# Shaping a minibinder against ribonuclease P protein component 2

The surface this binder covers is largely helical, with an adjoining loop, and mixes small nonpolar side chains with tyrosines, threonines and arginines. It belongs to ribonuclease P protein component 2 from Candidatus Bathyarchaeota. All structures here are predictions, and every verdict on binding is computed from them rather than measured.

Target sequence: MPVREARRRYLMFQIVSEVGPGEKTLEEAIIRGILTLYGLKVLSQANPQLIEYDVKEKMGILRCSHTQLRQVRASLAYITSLEGLPASIQVKGVSGTLRALRRRSQSFTRPTPSSTSISVP

Starting binder, 71 residues: QSLLEELLIALYQAIQYSKKRIKEYKKNGGGNKEELEDLTIAYYAAVRQYRRIERLQRKEERKKKKKKKQQ

Here is the predicted structure of the unmutated complex.
Amino acid sequence: MPVREARRRYLMFQIVSEVGPGEKTLEEAIIRGILTLYGLKVLSQANPQLIEYDVKEKMGILRCSHTQLRQVRASLAYITSLEGLPASIQVKGVSGTLRALRRRSQSFTRPTPSSTSISVP
Amino acid sequence: QSLLEELLIALYQAIQYSKKRIKEYKKNGGGNKEELEDLTIAYYAAVRQYRRIERLQRKEERKKKKKKKQQ
């Protein structure tokens, strides 16, 4: 059998805050949270990557190694502010594939690609 | 302030926040079960890291004393 690559997990998340942080700010906050709670070794093993982020909806998808999923989830729960304003990051779903996760997001948070529920210019 | 002191302050705040959130979820009779689990893991991670950083701080202070004696 070939050597398996490290398996990935995808976390769909919702930011609950008045602020919609920029992608870079969010990435830095996630990295800092993991570093603070667990240190550099865990951060390196987790290899967190922001795959999708919708600033308007304050939703996105974070990828990480499956072996560090619990540490990543805890680090997200640790975040209490973004850009100096109160914030929390709620995990709405976890999957081993993007396809399964996107099916769940369509049923909970995002309408079909053909339209948005709000269309104000 | 030293970097270790800043980490201890951040970790202390994380511990207090997690305790408060856990208490609130238990009082409310079962909000999001997965969030409660995540907060619990974060709490213990923060406590463990706090104690580790404290030990490192003591080590650094002992090293300073030894270097002063050798001068």

The binder meets the target with its first and second helices. Mutations always refer to the binder, and each candidate is built from and compared with the reference, the best design so far.

## The helix faces against the target

Which direction does predicted binding move with p.Ala10Leu + p.Gln49Ile? Sharply downward. In the reference, first-helix Ala10 has a backbone hydrogen bond with target Tyr78, while second-helix Gln49 hydrogen-bonds to the backbone of target Thr36 and rests on Leu37. The candidate has no reliable placement. Isoleucine cannot make glutamine's side-chain bond, but either mutation could be responsible.

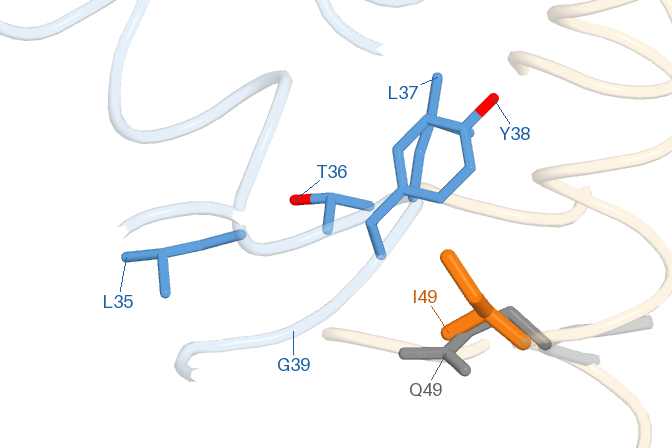
p.Gln49Ile, laid onto the earlier design's pose beside target Leu35 to Gly39, with the old side chain gray, the new one orange and target residues blue. Here and below, any dashes link polar atoms that lie close in one sampled model; the text follows the consensus of the predictions, so the two can differ.

If we swap in p.Asp38Tyr + p.Gln49Tyr, does the modelled hold change? Yes, it weakens greatly. Second-helix Asp38 lies against target Arg73 and forms a salt bridge with it. The tyrosines remove that charge and Gln49's amide together, and no dependable pose emerges to separate their effects.

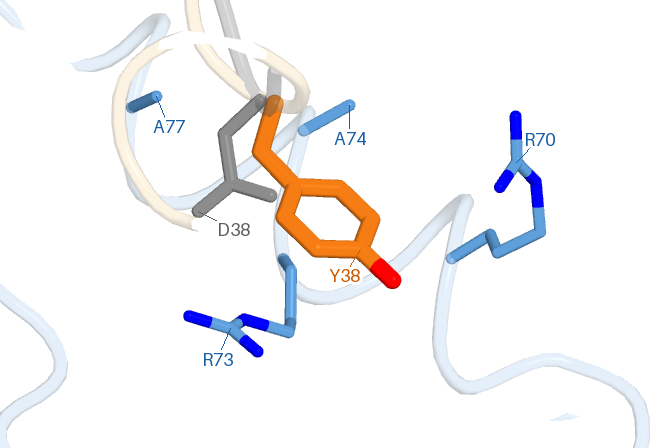
p.Asp38Tyr with target Arg70, Arg73, Ala74 and Ala77.

## The middle of the second helix

Should p.Ala42Gln be considered a downgrade? Yes, a large predicted one. Binder Ala42 sits on target Ala74, methyl against methyl. With glutamine the complex cannot be placed confidently, suggesting too little room for a longer side chain.

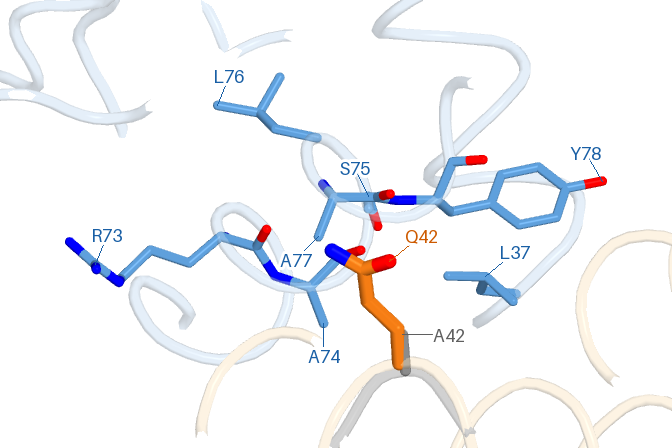
p.Ala42Gln, laid onto the earlier design's pose, with target Leu37 and Arg73 to Tyr78.

Does p.Ala45Leu reduce the predicted hold? Yes, severely. Binder Ala45 nestles against target Tyr38, and the leucine version finds no convincing pose. Both side chains are nonpolar, so size is the likely problem.

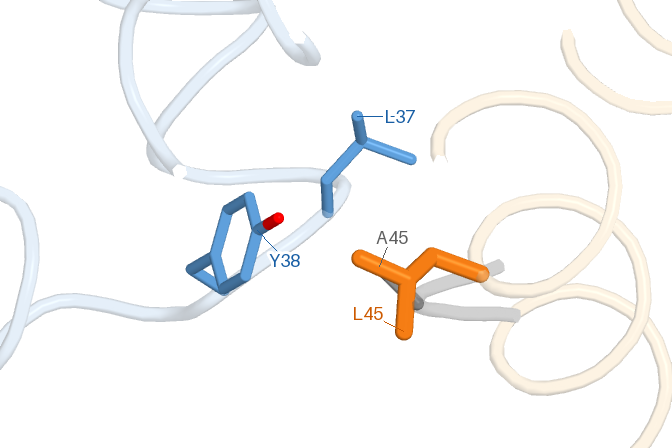
p.Ala45Leu with target Leu37 and Tyr38.

Is p.Ala46Ile an upgrade or a downgrade? A steep downgrade in the prediction. Binder Ala46 only grazes target Leu37, yet isoleucine leaves the docking uncertain. A light contact need not mean there is space for a branched side chain.

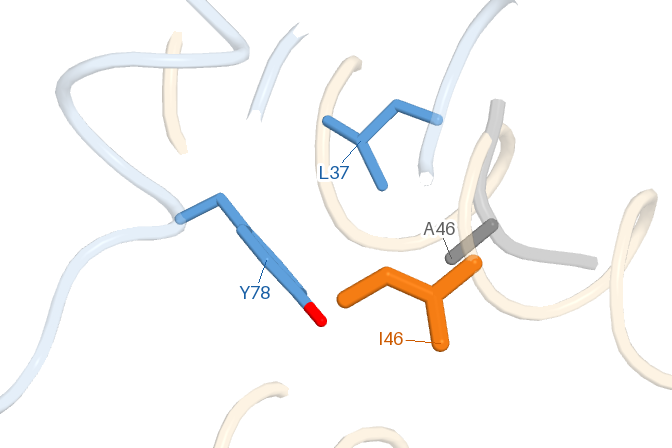
p.Ala46Ile with target Leu37 and Tyr78.

Does p.Ala42Trp improve or spoil expected binding? It spoils it badly. The snug contact with target Ala74 gives way to an unresolved pose. Polar glutamine and aromatic tryptophan fare alike here, which points to bulk as their shared liability.

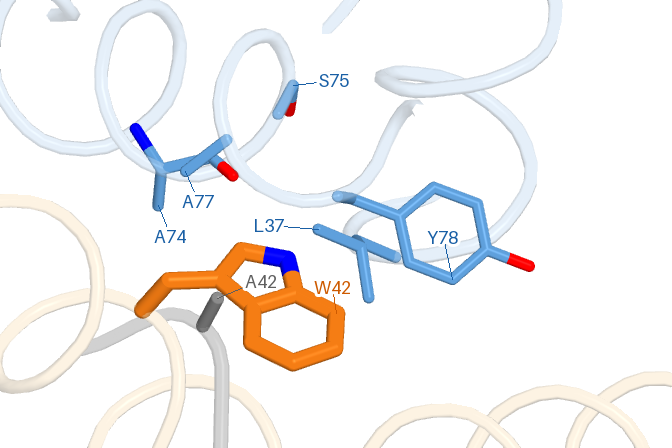
p.Ala42Trp with target Leu37, Ala74, Ser75, Ala77 and Tyr78.

## Around target Ala77 and the neighbouring strand

Which way does computed binding move with p.Glu35Tyr? Upward. Second-helix Glu35 has no lasting target contact, whereas tyrosine lies across target Ala77 and the strand residues Ser88 and Gln90. Binder Tyr25 also gains a hydrogen bond to Gln90, and binder Ala42 now meets target Tyr78. The broad ring plausibly covers surface that glutamate leaves unused. This candidate becomes the reference.

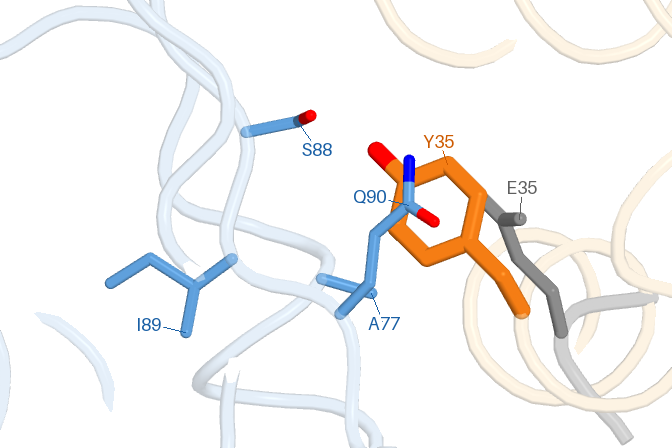
p.Glu35Tyr with target Ala77, Ser88, Ile89 and Gln90.

With p.Leu39Gly + p.Ala46Gly, does the binder hold on any differently? Yes, it is predicted to lose much of its hold. Binder Leu39 covers target Ala77, and binder Ala46 brushes Leu37. Glycines strip away both side chains and may loosen the second helix. No trustworthy pose remains, and neither mutation can be singled out.

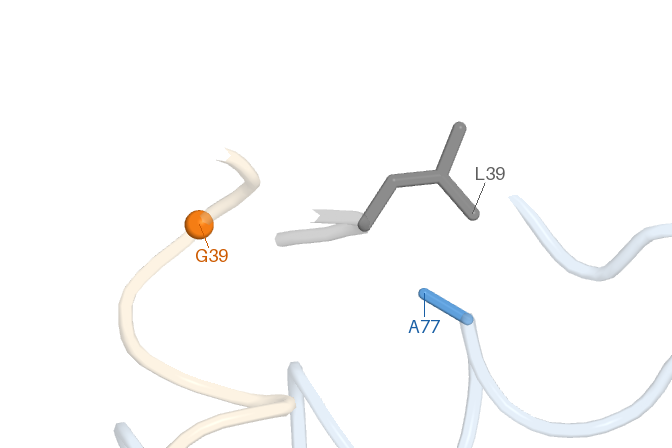
p.Leu39Gly, laid onto the earlier design's pose, with target Ala77.

Does p.Leu39Phe count as a downgrade? Yes, a major one in the model. Phenylalanine still contacts target Ala77, but binder Tyr25 loses its bond to target Gln90. The rigid ring may fit less well than leucine, though the contacts hardly explain so large a drop.

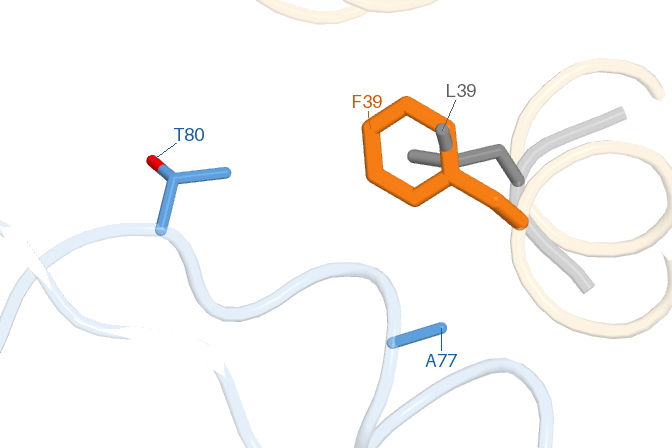
p.Leu39Phe with target Ala77 and Thr80.

## The edge near target Thr36

Does p.Leu7Thr weaken the modelled hold? No, it is essentially unaffected. First-helix Leu7 skims target Thr36, and threonine makes no consistent contact, so this position seems peripheral. The reference keeps leucine.

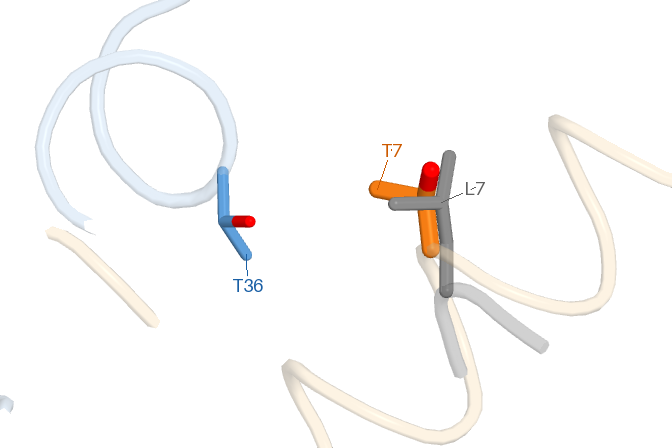
p.Leu7Thr with target Thr36.

## The arginine patch

Is p.Asp38Asn + p.Ile41Leu an upgrade or a downgrade? A large predicted downgrade. Neutral asparagine stays against target Arg73 but has no salt bridge. Binder Ile41 fits against target Arg70 and Ala74, while leucine only glances off these and target Tyr38. The bond from binder Tyr25 to target Gln90 also disappears. Lost charge and looser packing could both contribute.

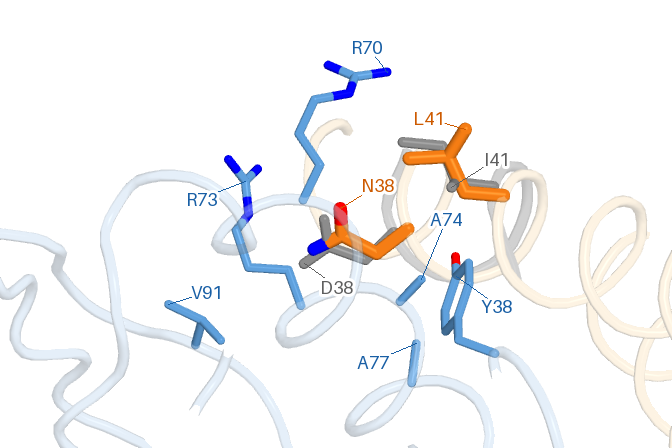
p.Asp38Asn + p.Ile41Leu with target Tyr38, Arg70, Arg73, Ala74, Ala77 and Val91.

Does p.Asp38Gln + p.Ala45Leu help or harm computed binding? It harms it greatly. The pair removes the charge facing target Arg73 and enlarges an alanine that now rests on target Leu37 and Tyr38. No credible pose is found, as with p.Ala45Leu alone earlier.

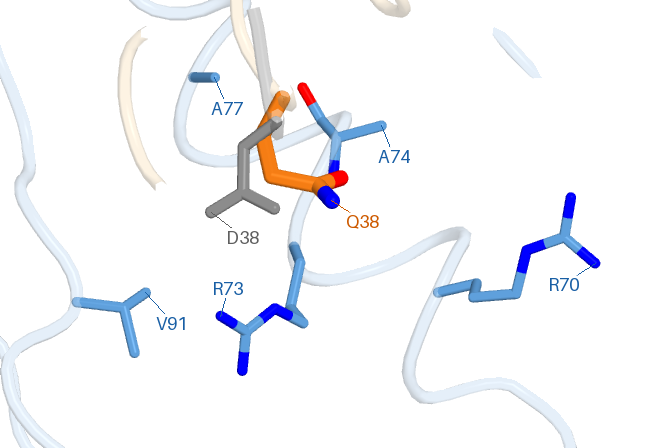
p.Asp38Gln, from the paired candidate, with target Arg70, Arg73, Ala74, Ala77 and Val91.

Where does predicted binding go with p.Asp38Gln alone? Far down. Replacing the salt-bridging aspartate with a longer, neutral amide is enough to leave the pose in doubt. Every replacement tried here removes the negative charge, which supports the inference that target Arg73 needs an acidic partner.

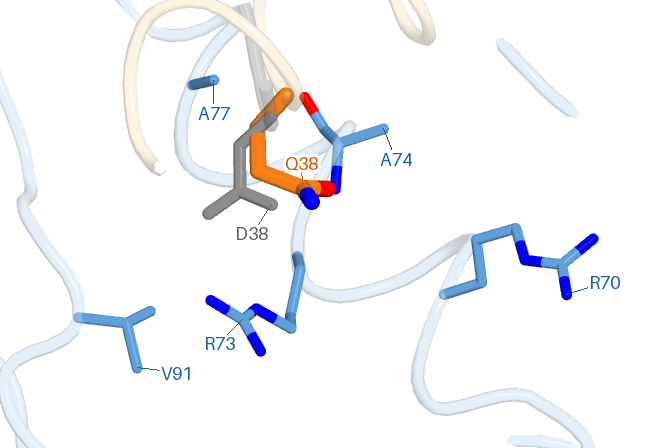
p.Asp38Gln alone with target Arg70, Arg73, Ala74, Ala77 and Val91.

## The first helix along target Tyr78 and Thr80

If we swap in p.Ala10Glu + p.Ala14Gly, does the hold change? Yes, it is predicted to strengthen. Binder Ala10, by now only brushing target Tyr78, becomes a glutamate that forms a salt bridge with target Arg32. Binder Ala14 leans on Tyr78, whereas glycine scarcely reaches it, and binder Ala46 gains contact with that ring. The new charge pair or the extra room could help, but neither is tested alone. Both mutations enter the reference.

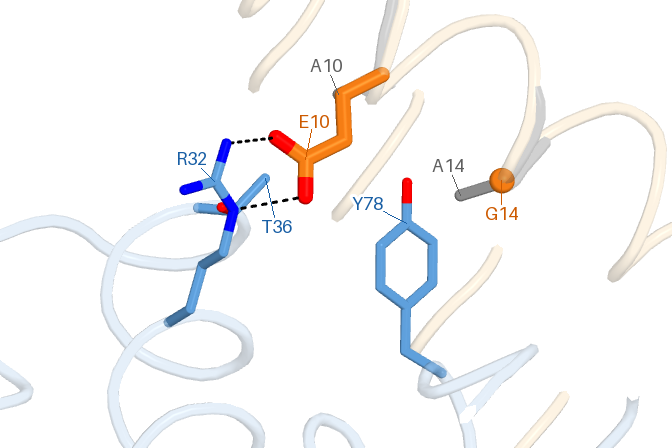
p.Ala10Glu + p.Ala14Gly with target Arg32, Thr36 and Tyr78.

Should p.Tyr17His be considered a downgrade? No, the prediction makes it a lateral move. The smaller ring rests on the target's loop residue Thr80 as tyrosine does, and binder Arg21 joins it there. That contact apparently does not require tyrosine, but the reference stays unchanged.

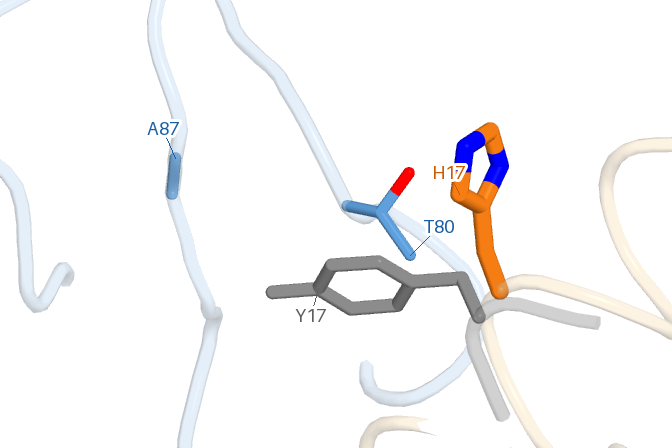
p.Tyr17His with target Thr80 and Ala87.

Does p.Tyr17Arg reduce the expected hold? No, it becomes firmer. Arginine keeps the packing on target Thr80 and adds a hydrogen bond to it. Binder Arg21 gains contact with Thr80, and binder Ala45 with target Leu37. Meanwhile binder Glu10 loses its salt bridge, binder Asn32 its hydrogen bond to target Gln90, and binder Ala46 its contact with target Tyr78. Since histidine also recruits Arg21 without benefit, the new hydrogen bond from arginine's long side chain is the likelier explanation. This becomes the reference.

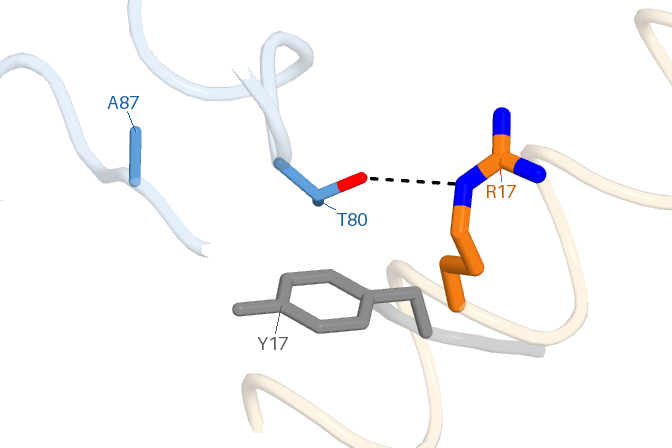
p.Tyr17Arg with target Thr80 and Ala87.

Is p.Leu11Tyr + p.Gly14Tyr an upgrade or a downgrade? A predicted downgrade. Binder Tyr11 keeps leucine's contact with target Thr36 and adds a hydrogen bond to its backbone. Binder Tyr14 reaches target Tyr78 and Thr80, and binder Gln49 gains a bond to the backbone of target Leu37. However, binder Arg17 and Arg21 stop packing on Thr80, and Arg21 loses its bond to the backbone of target Ala87. The added bulk may displace these arginines, though neither tyrosine is isolated. The reference stands.

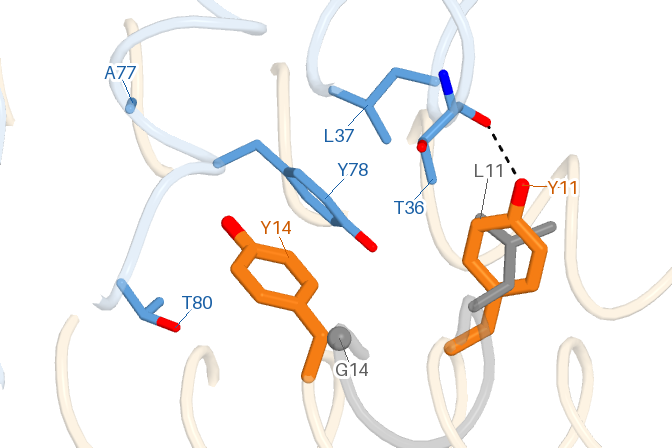
p.Leu11Tyr + p.Gly14Tyr with target Thr36, Leu37, Ala77, Tyr78 and Thr80.

## The whole interface

The best design carries p.Ala10Glu + p.Ala14Gly + p.Tyr17Arg + p.Glu35Tyr. Its interface is modelled with confidence, and its predicted binding is far better than the starting binder's.

Final sequence: QSLLEELLIELYQGIQRSKKRIKEYKKNGGGNKEYLEDLTIAYYAAVRQYRRIERLQRKEERKKKKKKKQQ

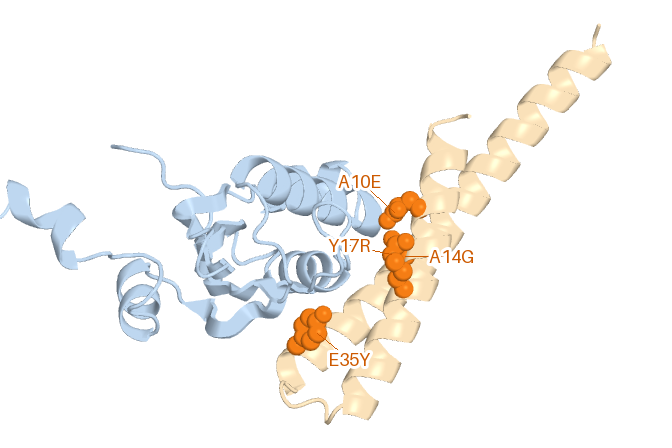
The final complex, with the target pale blue, the binder pale orange and side chains that differ from the start as orange spheres.

On the binder's second helix, the predictions favor acidic Glu34 and Asp38 facing target Arg73, and aromatic Tyr35 over target Ala77 and Gln90. They favor aliphatic Leu39 on target Ala77 and Ile41 on target Arg70 and Ala74, with small alanines at binder positions 42, 45 and 46. Binder Gln49 supplies an amide to the backbone of target Thr36, although it is never changed alone.

On the first helix, the favored design rests Leu11 on target Thr36, bonds Arg17 to target Thr80, and bonds Arg21 to the backbones of target Thr80 and Ala87. Glu10 and Gly14 are supported only as a pair, and Glu10's salt bridge does not persist.

The predictions argue against enlarging the second helix's contact alanines, neutralizing Asp38, replacing Leu39 with phenylalanine, or placing tyrosines at binder positions 11 and 14 together. They favor a close-fitting centre, with longer side chains reaching for the neighbouring loop and strand.